# Fitting a minibinder to a HicA toxin

A tyrosine on one of the target's strands sat where two parts of this binder met: a helix rested against its ring, and a binder strand paired with its backbone. The target was a HicA family toxin from a type II toxin-antitoxin system in Bacillota, and the binder was a 75-residue miniprotein. Every structure and outcome here reflects a computer prediction, with nothing measured at the bench.

Target sequence: MRSYTIQKVIEILEKKGFSIEEPENNGVLHCIAPSYKEIKIKTDGVTHYFKVLTKYTTHFEKALEWAGVENLEDVA

Starting binder: GEVNMEIETEKKLSVDDLEVIVMRRLREEYGLVEEGEDVEIEEPAEERPNSIDAEFTVRTRRGVIIVRVRYRRRQ

Structure prediction before any mutation:
């Protein structure tokens, strides 16, 4: 399992074309891109919970895959 | 199986917040979800200004868990 800081997660998502916002001001990040499904992120400081549609994972690369991001080599 | 959870706190929580709390408790308190396990959660929820009543269908590797959640915001 690969561990990412939230700052690194945000950096990678922005490079992939996601806009990242916190519209409810509640610690849930909404990551939106025209070509991909939305990714929601909630972190408790140690664990990042990624939601795509109705599915949750703590693995960032799997969340990217679920959202439709095909080239994951840049994430490593 | 079926699980009931009650959450009372002064903090305002969204449905997304409740889903994370549910996943953590299913892992830590009930042992029904493993660390790092991916889950699917389907959610009829009724939100009110200071309460949420939800019935989550949580699909895990071991099967389906119905989690009934009663959230009340303490004044």
């Amino acid at each position: 399992m690969r561990s990412y800081t939230i700052q690194k997660v945000i950096e990678i998502l922005e490079k992939k074309g996601f806009s990242i916002e916190e519209p409810e001001n509640n610690g849930v990040l909404h990551c939106i891109a025209p070509s991909y499904k939305e990714i929601k992120i909630k972190t408790d400081g140690v664990t990042h919970y990624f939601k795509v549609l109705t599915k949750y994972t703590t693995h960032f690369e799997k969340a990217l895959e679920w959202a439709g991001v095909e080239n994951l080599e840049d994430v490593a | 199986g079926e699980v009931n959870m009650e959450i009372e706190t002064e903090k305002k929580l969204s449905v997304d917040d409740l889903e994370v709390i549910v996943m953590r408790r299913l892992r830590e308190e009930y042992g029904l979800v493993e660390e790092g396990e991916d889950v699917e959660i389907e959610e009829p929820a009724e939100e009110r200004p200071n309460s949420i009543d939800a019935e989550f269908t949580v699909r895990t590797r071991r099967g389906v868990i119905i989690v009934r959640v009663r959230y009340r915001r303490r004044q």

That tyrosine was Tyr56. Nearby, the target offered a second aromatic ring, Tyr49, and three lysines, Lys40, Lys42 and Lys51, which formed salt bridges with acidic residues on the binder's first helix. Each design below was built on the current lead and compared with it.

## Leucine in place of Glu19

The complex with leucine in place of the binder's Glu19 was likely looser than the starting one. From the helix, glutamate had formed a salt bridge with the target's Lys51 and both hydrogen-bonded to and rested against Tyr56. Leucine touched Tyr49 and Tyr56 but could make neither polar bond. The binder's Asp16 also lost both its salt bridges, and Met23 left Tyr56.

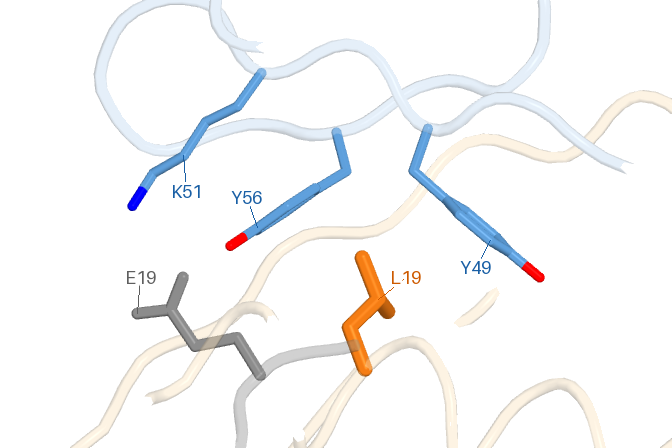
Leucine in place of Glu19 near Tyr49, Lys51 and Tyr56, with the old side chain gray, the new one orange and target residues blue. The close-ups each come from a single predicted structure, whose polar contacts are dashed; the text follows the consensus of the predictions, so the two can differ.

## Glutamate in place of Asp17, isoleucine in place of Leu18

Glutamate in place of Asp17, together with isoleucine in place of Leu18, made the binder grip far better in the prediction, and this design became the current lead. Aspartate had paired with the target's Lys42. The longer glutamate instead lay against Asn26, in a target loop, and hydrogen-bonded to it, while the binder's Asp16 gained contact with Val28. Neither residue at position 18 steadily touched the target, but the two substitutions came together, so neither could take sole credit.

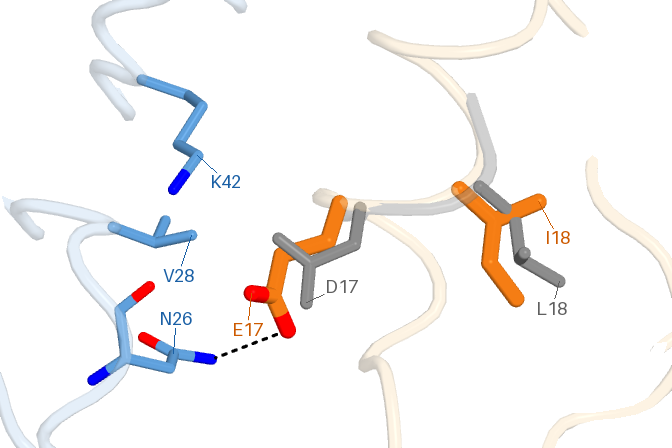
Glutamate in place of Asp17 and isoleucine in place of Leu18, with the target's Asn26, Val28 and Lys42.

## Serine in place of Thr9

Serine in place of Thr9 left predicted binding about the same and was not kept. This position on the binder's first strand made no lasting target contact with either side chain, though Asp16 settled against the target's Lys40.

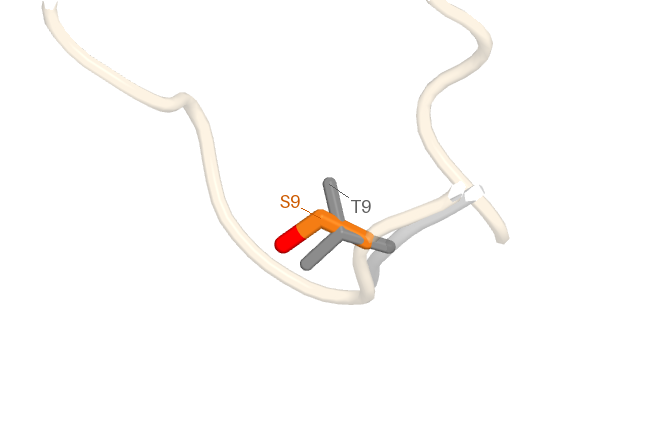
Serine in place of Thr9, with no target residue close enough to draw.

## Valine in place of Met23

With valine in place of Met23, recognition of the target was expected to improve, and this design took over as the current lead. Methionine had reached from the helix to both Tyr49 and Tyr56, whereas valine touched only Tyr49. The binder's Val20 now met Tyr56, and Asp16 leaned on Lys40. The shorter side chain may have let the helix sit more snugly.

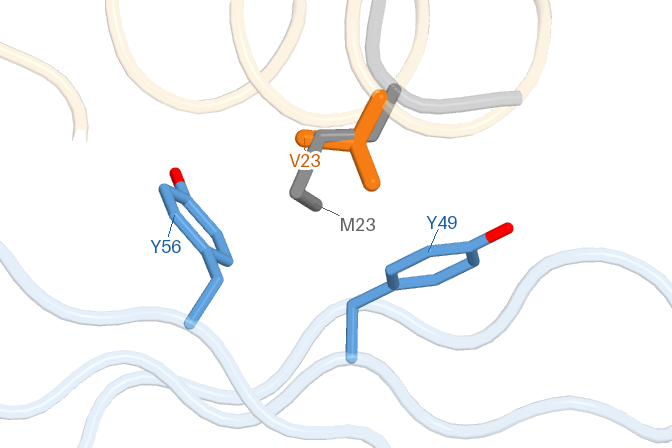
Valine in place of Met23, beside the target's Tyr49 and Tyr56.

## Leucine in place of Glu19, arginine in place of Glu46

With leucine in place of Glu19 and arginine in place of Glu46, modelled binding weakened. Leucine stayed against Tyr56 without glutamate's salt bridge or hydrogen bond, and the binder's Val20 slipped off that ring. Position 46, in a binder loop, had no consistent target contact with either charge.

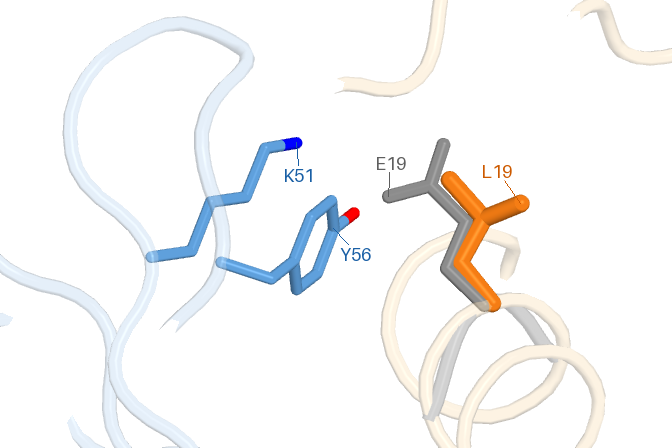
Leucine in place of Glu19, with the target's Lys51 and Tyr56.

## Leucine in place of Glu19, isoleucine in place of Arg25

Leucine in place of Glu19 plus isoleucine in place of Arg25 came out as a large predicted loss. The binder could no longer be placed reliably, so its new contacts were unknown. Of the two original helix residues, only Glu19 had steadily engaged the target.

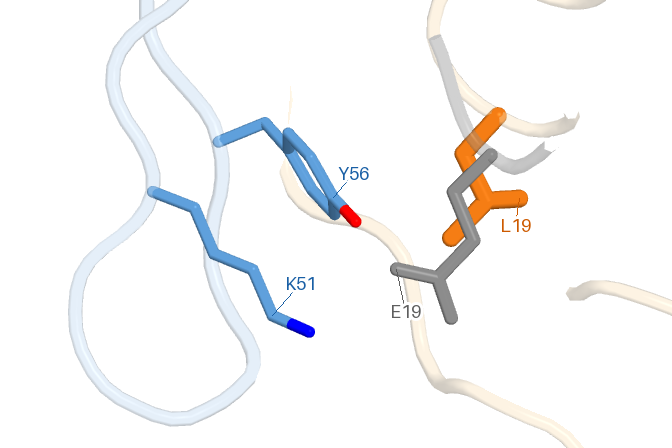
The leucine substitution at binder position 19, with the target's Lys51 and Tyr56.

## Leucine in place of Glu19, tyrosine in place of Thr60

The complex bearing leucine in place of Glu19 and tyrosine in place of Thr60 was likely far looser than the current lead's. Again, no trustworthy binding arrangement emerged. Thr60, on the binder's third strand, had made no regular target contact, but this pair could not show how the blame divided.

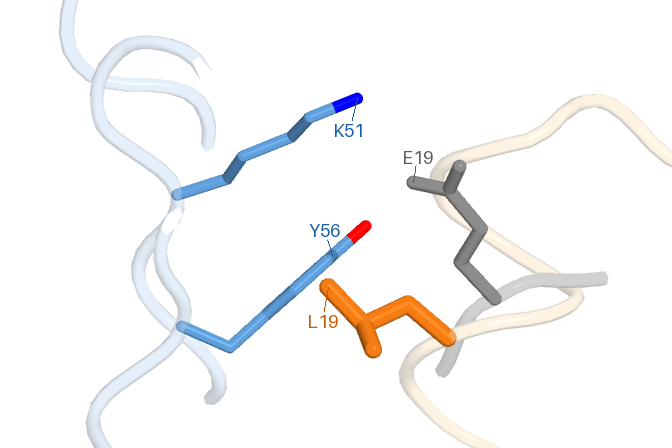
Leucine in place of Glu19, overlaid on the earlier design's pose, with the target's Lys51 and Tyr56.

## Leucine in place of Glu19

On its own, leucine in place of Glu19 made the current lead bind far worse in the model. The bonds to the target's Lys51 and Tyr56 disappeared, as did Val20's contact with Tyr56. Leucine still touched the ring, suggesting that hydrophobic contact could not replace a carboxylate serving two partners.

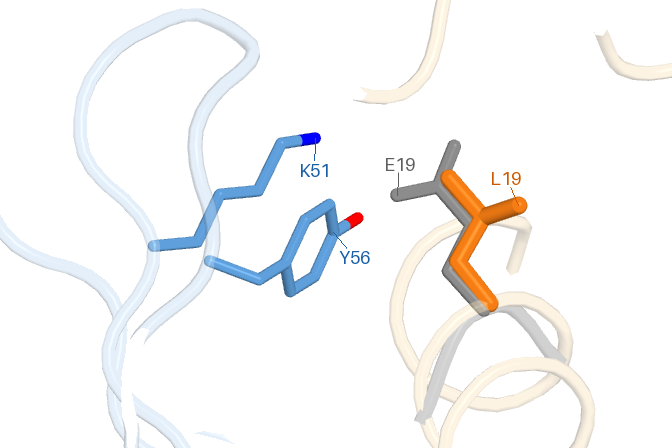
Leucine in place of Glu19, next to the target's Lys51 and Tyr56.

## Tyrosine in place of Thr60

Tyrosine in place of Thr60 produced much weaker predicted binding, with no dependable placement on the target. Interface contacts did not explain this, since the threonine had no steady ones. The bulky ring may have disturbed the binder's own fold.

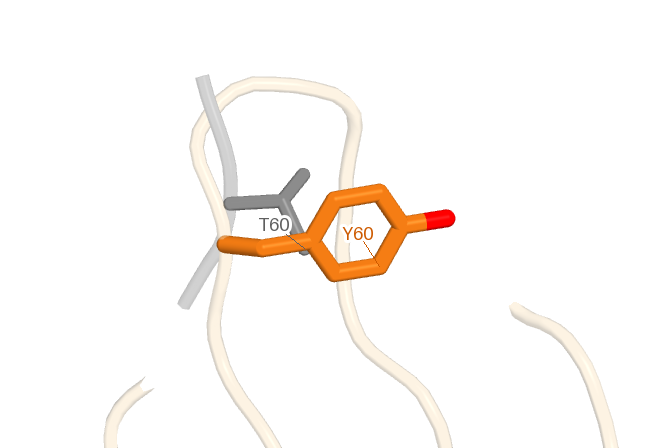
Tyrosine in place of Thr60, overlaid on the earlier design's pose, with no target residue near enough to draw.

## Alanine in place of Glu17

With alanine in place of Glu17, recognition was expected to deteriorate. Glutamate's hydrogen bond and close fit with the target's Asn26 gave way to a faint brush with Val28. The binder's Ser14 gained a hydrogen bond to the target's Glu24, apparently too little to compensate. Position 17 seemed to need both reach and a polar tip.

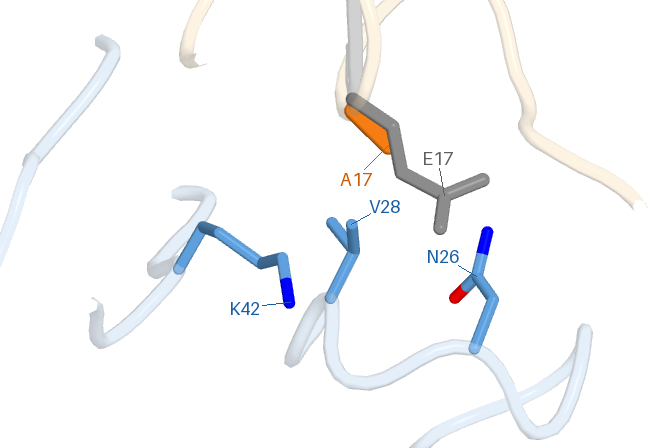
Alanine in place of Glu17, with the target's Asn26, Val28 and Lys42.

## Leucine in place of Ile41

With leucine in place of Ile41, computed binding held about steady, and the current lead stayed. This residue on the binder's second strand kept its backbone hydrogen bond to the target's Thr54 but lost contact with Tyr56, which Val23 picked up. The binder's Asp16 and Glu43 lost their salt bridges to Lys51, and Asp16 neared the target's like-charged Glu24, while Glu17 gained a bridge to Lys42. These changes may have roughly cancelled.

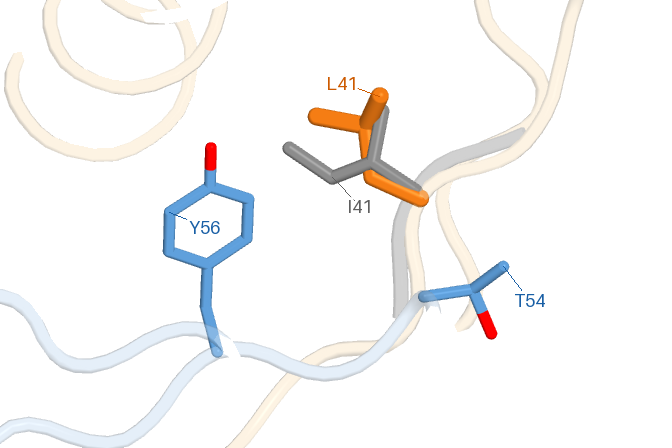
Leucine in place of Ile41, with the target's Thr54 and Tyr56.

## Leucine in place of Arg24

Leucine in place of the binder's Arg24 was a heavy predicted loss. Arginine had extended from the helix to form a salt bridge with the target's Asp44, whereas leucine merely grazed Tyr49. The binder's Val23 lost Tyr49, and Glu17 traded its hydrogen bond to Asn26 for a bridge to Lys42. The arginine probably anchored this part of the helix.

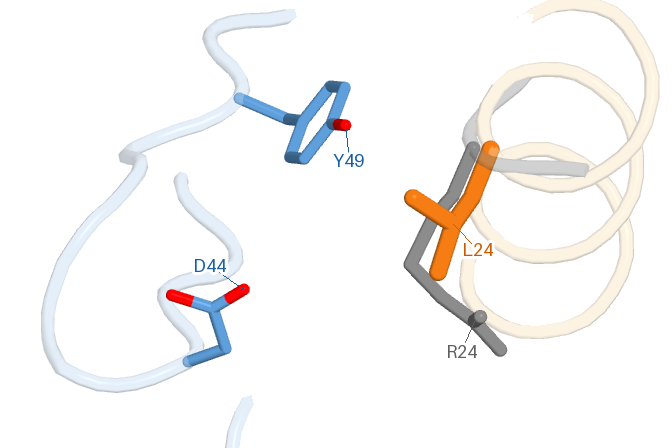
Leucine in place of Arg24, with the target's Asp44 and Tyr49.

## Isoleucine in place of Val3, leucine in place of Glu19

The complex with isoleucine in place of Val3 and leucine in place of Glu19 was likely much looser. Position 3, on the binder's first strand, stayed out of the interface. Position 19 again lost its polar bonds and Val20 lost Tyr56, just as with the leucine alone.

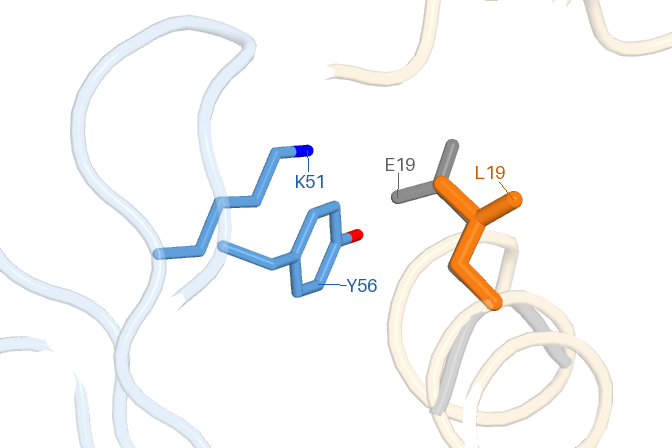
Leucine in place of Glu19, shown with the target's Lys51 and Tyr56.

## Isoleucine in place of Arg25

Isoleucine in place of Arg25 made no real difference to predicted binding and was not carried forward. Unlike its neighbour Arg24, this helix position had no steady partner on the target before or after. That pointed to Leu19 as the likelier cause of their earlier joint loss.

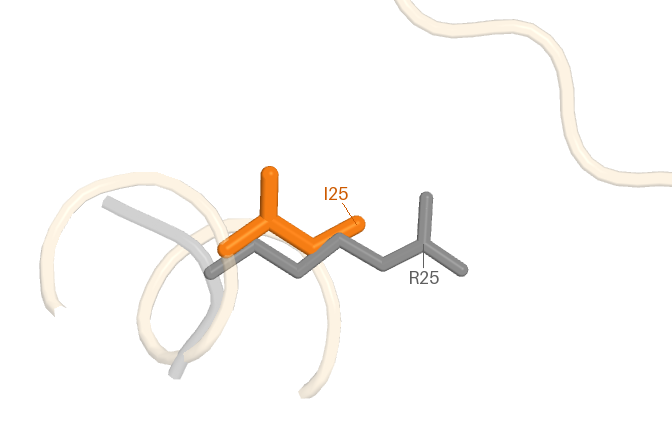
Isoleucine in place of Arg25, with no target residue within drawing range.

## Serine in place of Thr9, leucine in place of Glu19

Serine in place of Thr9 and leucine in place of Glu19 produced weaker modelled binding. Position 9 remained off the interface, position 19 lost both polar bonds, and Val20 left Tyr56. New contacts from the binder's Glu17 to Lys42 and Val39 to Tyr56 may have softened the drop.

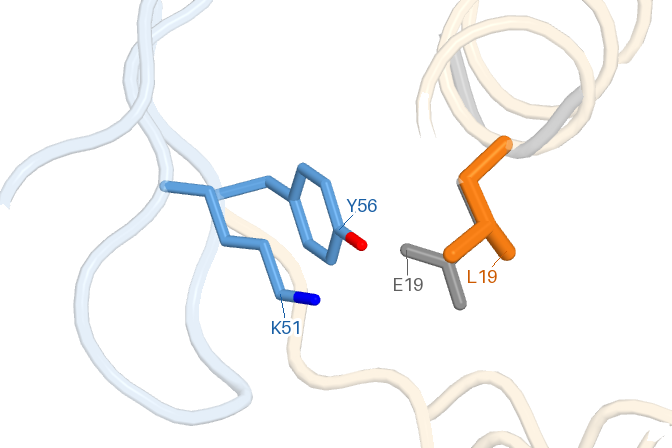
The leucine replacing Glu19, alongside the target's Lys51 and Tyr56.

## Glycine in place of Ile41

With glycine in place of Ile41, recognition was expected to deteriorate sharply. The binder shifted, and this residue's backbone paired with the target's Tyr56 instead of Thr54. Its Val39 bonded to Thr57 and Thr58 and its Asp38 lay against His59, while Ser14 lost Asn26 and Asp16 lost its packing against Val28 and Lys40. Leucine had given up the Tyr56 ring without a net cost, so glycine's flexibility and missing bulk more plausibly let the strand slip.

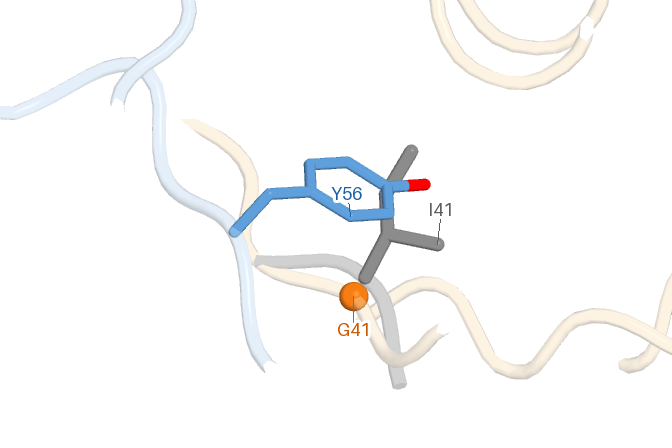
Glycine in place of Ile41 with the target's Tyr56, the old binder overlaid on the new pose.

## What the predictions favor

The best design carried glutamate in place of Asp17, isoleucine in place of Leu18 and valine in place of Met23. It was predicted to bind far better than the start, with a confidently modelled interface.

Final binder: GEVNMEIETEKKLSVDEIEVIVVRRLREEYGLVEEGEDVEIEEPAEERPNSIDAEFTVRTRRGVIIVRVRYRRRQ

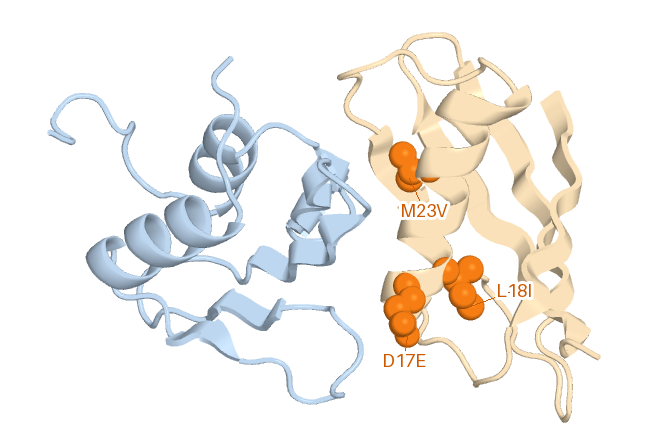
The final complex, with the target pale blue, the binder pale orange and the substituted side chains as orange spheres.

On the binder's helix, the predictions favored glutamate at 19 for the target's Lys51 and Tyr56, arginine at 24 for Asp44, and glutamate at 17 for Asn26. Compact valines at 20 and 23 covered the two tyrosines. On the second strand, backbone bonds from positions 39 and 41 held Tyr56 and Thr54, and either isoleucine or leucine served at 41. Asp16 and Asp38 added salt bridges to target lysines, though neither was varied.

Positions 9 and 25 tolerated the substitutions tried. The changes to avoid, by these predictions, were leucine at 19 or 24, alanine at 17, glycine at 41 and, even away from the interface, tyrosine at 60.